Designing a helical minibinder against a winged helix-turn-helix regulator

The site we want to cover poses a chemical problem: it mixes oily helical surface with charged side chains. A binder has to bury leucines, an isoleucine and a tryptophan while accommodating arginines and glutamates, which are costly to strip of water. The target is a winged helix-turn-helix transcriptional regulator from Alphaproteobacteria, possibly a single domain of it.

Target sequence: MLDPTLAALSDPNRRAILARLAEGEATVAEIAAPLPISQPAVSHHLKVLEEAGLILRRVDGQRRPCRIAPDALAPLEAWITRLRSAMEHNYQHLDAILAEAPEGD

Starting binder, 72 residues: DSDSEEEEEIEEEFVAAAELLVALYRSAKDPELKRRAKRLLKILAEMGFASDKGKEVIQEAFDLIEEFEEDE

This is the structural model for those sequences.
Amino acid sequence: MLDPTLAALSDPNRRAILARLAEGEATVAEIAAPLPISQPAVSHHLKVLEEAGLILRRVDGQRRPCRIAPDALAPLEAWITRLRSAMEHNYQHLDAILAEAPEGD
Amino acid sequence: DSDSEEEEEIEEEFVAAAELLVALYRSAKDPELKRRAKRLLKILAEMGFASDKGKEVIQEAFDLIEEFEEDE
């Protein structure tokens, strides 16, 4: 099962875009300038990131600057927490099985 | 075969997460974003299930993070 946030982050270009936005907000043109991809491609990646909740856009006159969402790490934290909890549960579950046979508690 | 594809997908997700967190830690001007990125990298490293490639990425991240903190 693929986490939607991790699916959005699977593309190295999208990860590079997020890194740029961590330095500060930027427009499509500003993001695309140092990258080897076109502005339309950047715009598409930004849409994917926005739909995943990783960035926010605002209107500033004719400009549409993007920034990292305040809670952008929350979905990644949730994924890491679920994985960590699954590992801990498996150890605790194994201990319970070894210490106690019946499930009737 | 099918097991290899599932492990490869998990490895890709782990590496992608680690690379993003390193990049955010290095690039972020917001101290809270920096701190959260560092904390998550430590959690990923402590979990210990990562592939050899994932462990290399995380180790490089820790080395860089400690270097940046010592500069202060």

The binder's first helix lies against target L6, L9, R15, L18, L76 and W79, and its second against target L73, E77, I80, L83 and M87. Every structure and every verdict here comes from computation, and nothing has been measured. Mutations are always in the binder. We compare each variant with the incumbent, the best design so far, and keep its mutations only if it takes over.

1. We begin with E19Y/L21W/K29W/M47F. Binder E19 forms a salt bridge with target R15, and L21 rests on target L76. K29 makes a backbone hydrogen bond to target A22, while M47 covers target L83 and M87. Predicted affinity decreases sharply, and no reliable pose emerges. Four aromatic rings may be too much bulk, and the salt bridge is no longer possible, but we cannot single out a cause.

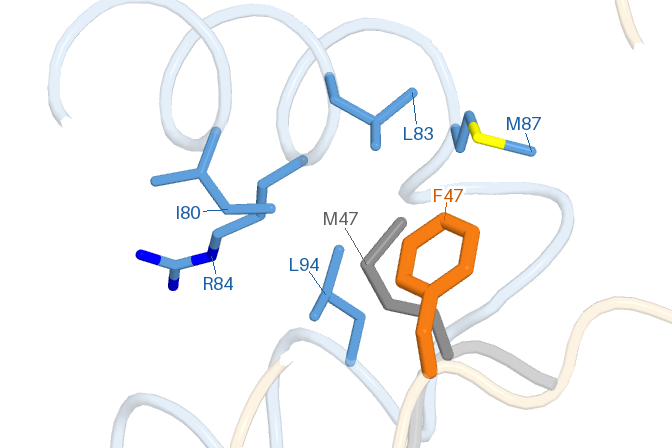
M47F near target I80, L83, R84 and M87, with the old side chain in gray, the new one in orange and target residues in blue. Dashes in these pictures mark polar contacts in a single prediction; the text goes by what most predictions agree on, which may be fewer bonds.

2. In L20M/A37R, the original leucine sits against target L9 and L18, and the alanine just grazes target L73. This pair is predicted to impair binding severely, leaving the placement uncertain. A long, charged arginine beside a leucine is a plausible culprit, though the more flexible methionine may contribute.

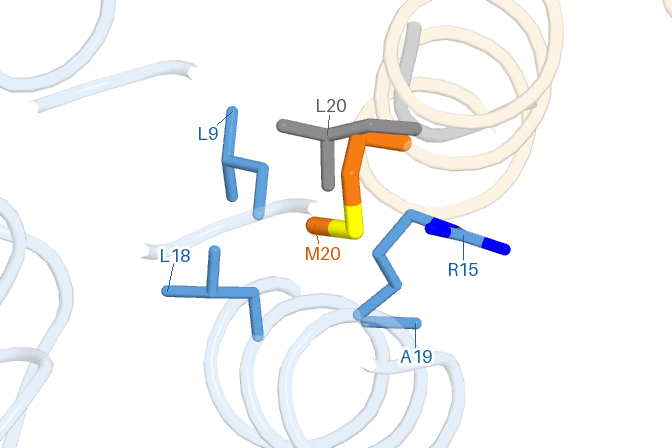
L20M laid onto the incumbent's pose, near target L9, R15, L18 and A19.

3. A16N/S27K changes two small residues on the first helix. A16 only brushes target L9 and R15, and S27 brushes target A19, A22 and E23. Predicted affinity increases, and this becomes the incumbent. N16 lies against target R15 and hydrogen-bonds to it, while K27 packs against target A19 and E23. Longer polar side chains seem to suit this partly charged edge, although either could account for the gain.

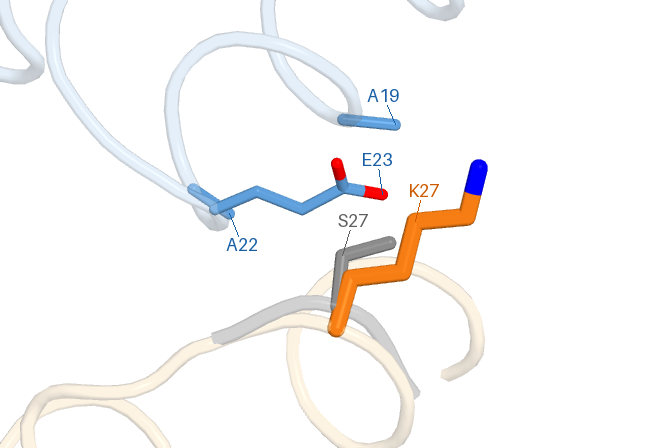
S27K beside target A19, A22 and E23.

4. Now take A17V/A37L/L40K/F49V. A17 contacts target L76, A37 is at the fringe of target L73, and L40 spans target L73, E77 and I80. F49 has no steady partner. The variant is expected to be a weaker binder. K40 gains a salt bridge to target E77 but leaves L73, and V17 shifts to target W79 and L83. Binder L21, K29 and I43 also lose contacts, suggesting a displaced pose that the new ion pair cannot pay for.

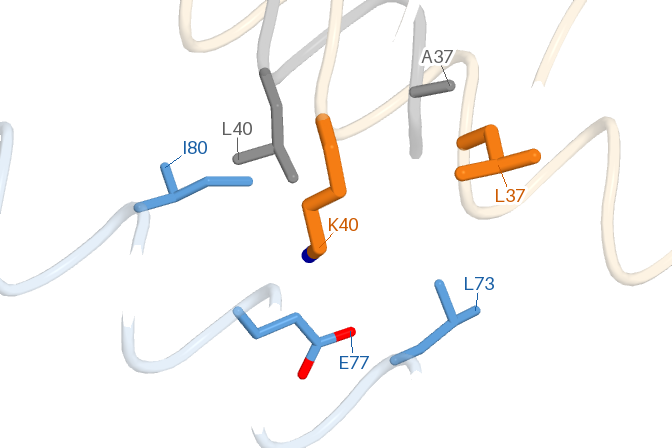
L40K and A37L with target L73, E77 and I80.

5. E13L/L20A/K53E alters E13, which lies on target L6 and W79, and L20, which in the incumbent meets target L9, R15 and L18. K53 makes no lasting contact. Predicted affinity is essentially unchanged, so the incumbent stays. L13 adds target L2. A20 lets go of target L18, but binder L24 picks it up, which may compensate for the smaller side chain.

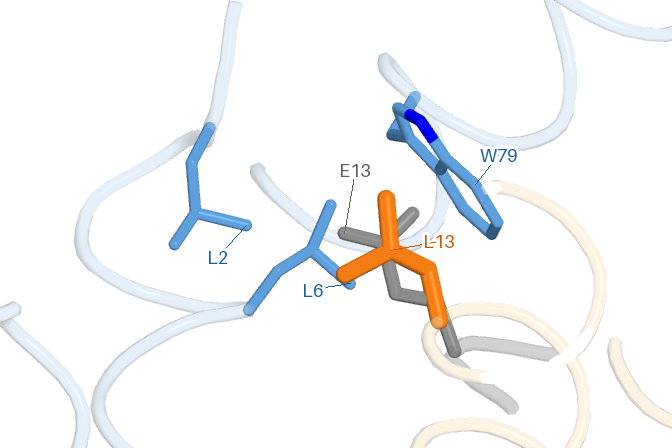
E13L alongside target L2, L6 and W79.

6. With E19Q/L20D/L40E/L44F, we change the salt-bridge partner of target R15 and three leucines: L20 on target L9 and L18, L40 on target L73, E77 and I80, and L44 on target I80. We expect a far weaker binder, with no dependable pose. Carboxylates are probably costly against these oily patches, and E40 could also repel target E77.

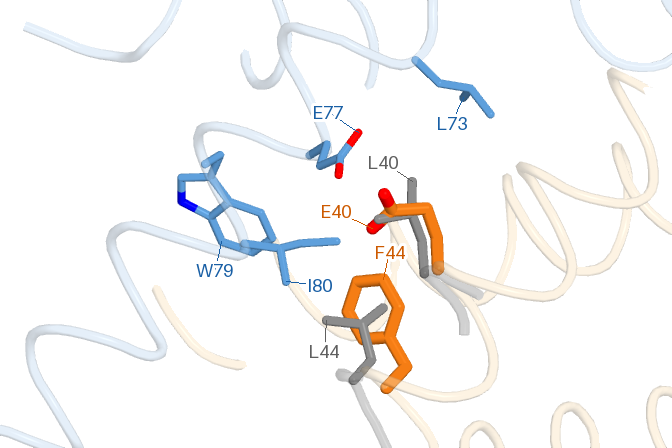
L40E and L44F superimposed on the incumbent's pose, with target L73, E77, W79 and I80.

7. F14Y/F49Q replaces two phenylalanines, the first skimming target W79 and the second making no consistent contact. Binding is predicted to stay about the same, and neither mutation is kept. Y14 reaches target L83, while Q49 remains unengaged. An added contact does not necessarily bring a predicted benefit.

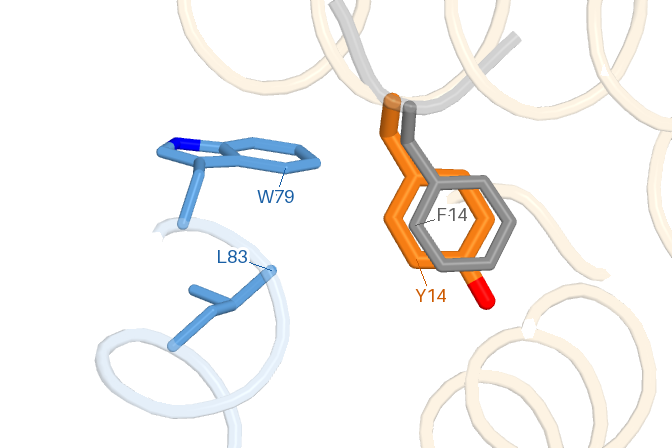
F14Y near target W79 and L83.

8. On the second helix comes R36T/M47I. R36 lies on target L73, pairs with target E77 and hydrogen-bonds to the backbone of target P70. M47 covers target L83, R84 and M87. The pair is predicted to improve binding, and we carry both forward. T36 retains only L73, I47 keeps the methionine's partners, and binder L21 now reaches target L73 too. Shorter, less flexible side chains may seat the helix well enough to outweigh the lost polar bonds.

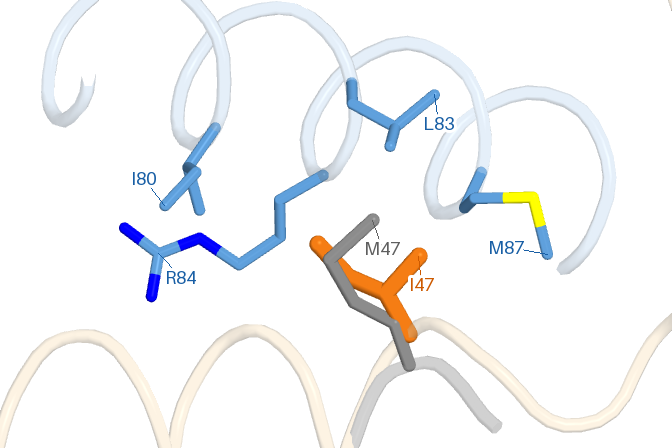
M47I among target I80, L83, R84 and M87.

9. In A17S/K42E, the alanine touches target L76, and the lysine has no regular partner. Predicted affinity holds level, and the incumbent remains. S17 still touches target L76, and E42 stays out of the interface. Serine is apparently small enough to fit where alanine does.

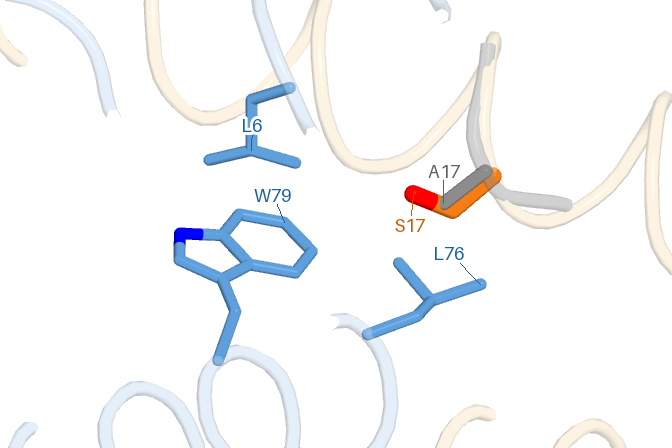
A17S with target L6, L76 and W79.

10. I10L/K27N changes an isoleucine in faint contact with target W79 and L83, and the lysine lying on target A19 and E23. The variant is expected to bind about as well as the incumbent, which we keep. L10 settles against target L83. N27 stays on target E23 and hydrogen-bonds to the backbone of target A19, so this edge seems to accept more than one polar solution.

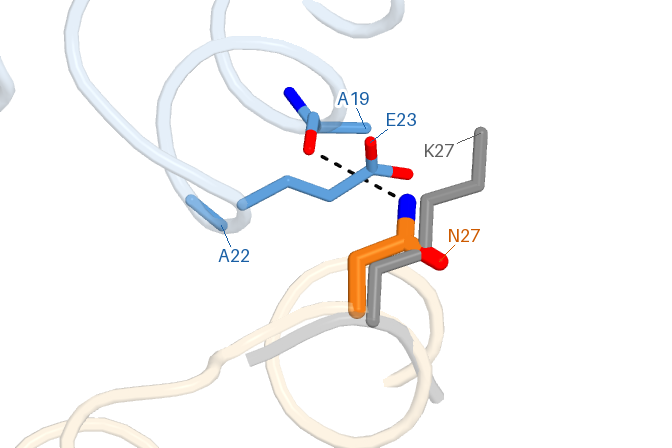
K27N next to target A19, A22 and E23.

11. Consider R39E/L40W/L44H. R39 forms a salt bridge with target E77, L40 spans target L73, E77 and I80, and L44 also leans on target I80. Predicted affinity decreases steeply, and the model finds no convincing arrangement. Likely reasons include facing E77 with a like charge and crowding I80 with rings, one of them polar.

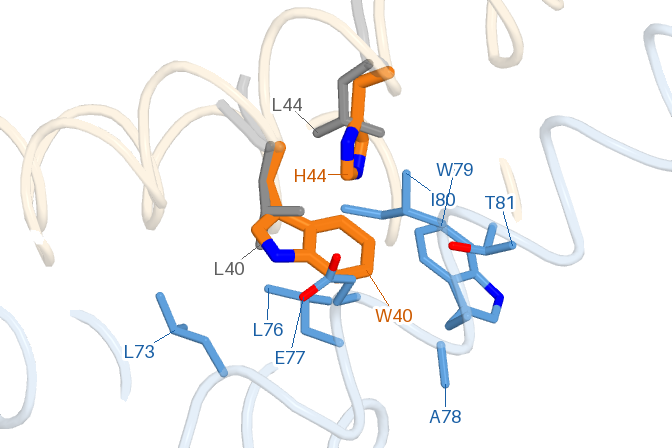
L40W and L44H overlaid on the incumbent's pose, near target L73, L76, E77, W79 and I80.

12. E13L/L20I/K27Q/A28P runs along the first helix and into the loop. E13 touches target L6 and W79, L20 meets target L9, R15 and L18, K27 lies on target A19 and E23, and A28 grazes target A22. The set is predicted to impair binding. L13 keeps its partners, but I20 loses target L9, Q27 moves to hydrogen-bond with the backbone of target A22, and P28 has no steady contact. Isoleucine's branching near the backbone, or proline's rigidity, may shift the helix.

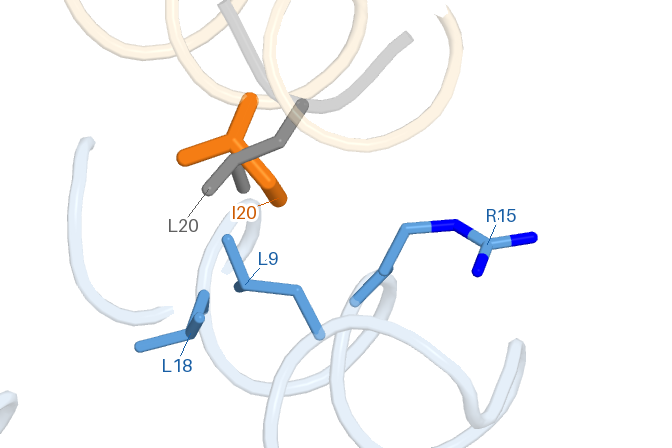
L20I beside target L9, R15 and L18.

13. Next is E13K/A17S/F49K/S51M. E13 rests on target L6 and W79 and A17 on target L76, while F49 and S51 have no stable partners. This is expected to be a stronger binder, and all four mutations enter the incumbent. K13 and S17 preserve the old contacts, and K49 stays unengaged. M51 reaches target M87, binder I10 meets target L83, and binder K53 meets target Y91. Wider hydrophobic coverage may explain the gain, as may the added positive charge on an acidic binder.

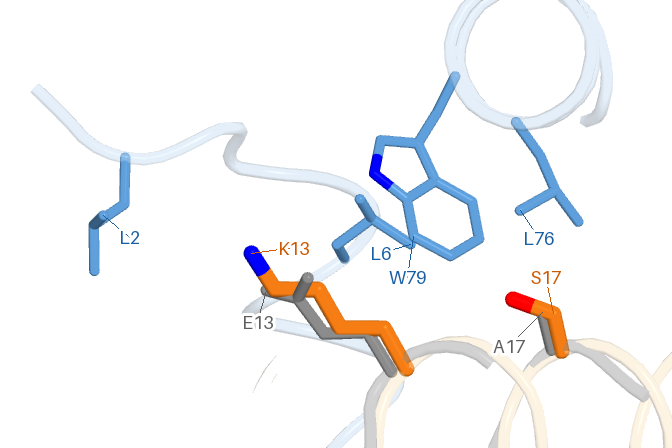
E13K and A17S with target L2, L6, L76 and W79.

14. L20F/L21Y/L40M exchanges three central leucines. L20 contacts target L9, R15 and L18, L21 contacts target L73 and L76, and L40 contacts target L73, E77 and I80. Predicted affinity decreases dramatically, with no trustworthy pose. The replacements are all largely hydrophobic, which suggests that shape matters here as well as oiliness.

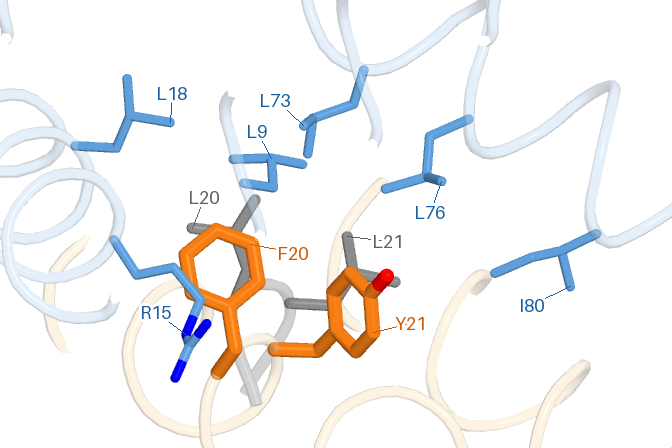
L20F and L21Y near target L9, R15, L18, L73, L76 and I80.

15. L20V/G54F changes the leucine on target L9, R15 and L18, along with a glycine that scarcely reaches target Y91. Binding is predicted to be greatly impaired. V20 keeps the same partners and F54 finds target L94, but binder K27 loses target A19, and binder K29 loses both target E23 and its backbone bond to target A22. Either the branched valine or the new ring may pull the loop out of position.

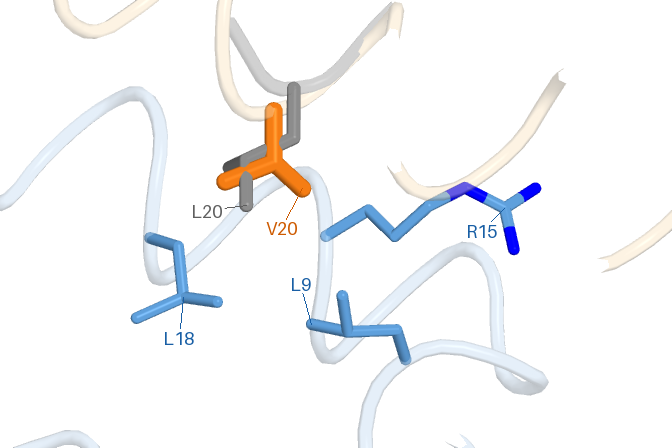
L20V with target L9, R15 and L18.

16. In L20A/I43M, L20 again starts on target L9, R15 and L18, and I43 on target I80 and R84. Predicted affinity shows no real change, so the incumbent stands. M43 trades target R84 for T81. As in variant 5, A20 releases target L18 and binder L24 covers it, while binder K27 now forms a salt bridge with target E23. These contacts may offset the loss of leucine.

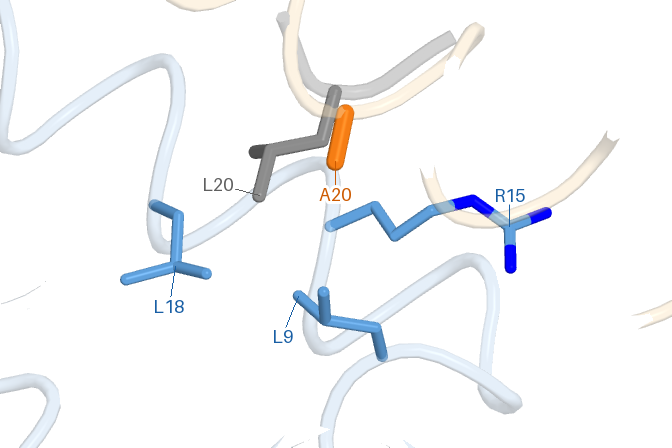
L20A facing target L9, R15 and L18.

17. D1S/I10L/I43M combines changes at the terminal aspartate, which has no steady partner, at I10 on target L83, and at I43 on target I80 and R84. Predicted affinity increases, and the variant takes over. S1 stays unengaged, L10 covers target W79 as well as L83, and M43 lies on target I80 and T81. Binder K53 loses target Y91. Better hydrophobic fit is plausible, but I10L and I43M each appeared in an earlier neutral variant, so the contacts do not fully explain the gain.

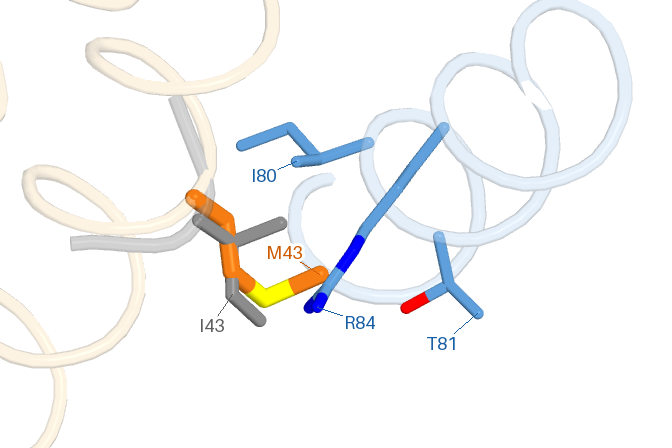
I43M beside target I80, T81 and R84.

Variant 17 is the best design overall, and is expected to be a much stronger binder than the start, with a confidently modelled interface. It carries D1S/I10L/E13K/A16N/A17S/S27K/R36T/I43M/M47I/F49K/S51M.

Final binder: SSDSEEEEELEEKFVNSAELLVALYRKAKDPELKRTAKRLLKMLAEIGKAMDKGKEVIQEAFDLIEEFEEDE

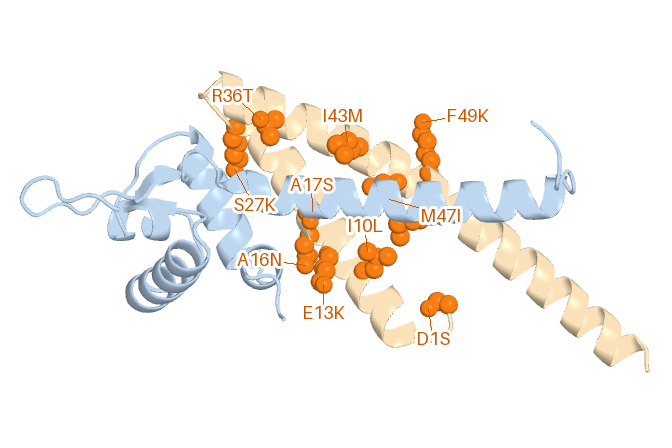
The final complex, with the target in pale blue, the binder in pale orange and the side chains that differ from the start as orange spheres.

So what does this target want? Mutations always came in groups, so our reading of any one position is an inference. The predictions favor a leucine core: binder L20 on target L9 and L18, L21 on target L73 and L76, and L40 and L44 on target I80. Alanine is tolerated at binder position 20, and position 17 suits a small residue. They also favor extending aliphatic coverage along the target helix from W79 to M87, using binder L10, M43, I47 and M51.

Around that core, the favored design places N16 and E19 at target R15, R39 at target E77 and E46 at target R84. It keeps a polar residue at binder position 27 and the backbone bond from K29 to target A22, while a short threonine serves at position 36. The predictions argue against rings or charges in place of the core leucines, valine or isoleucine at binder position 20, and new contacts won at the cost of existing packing.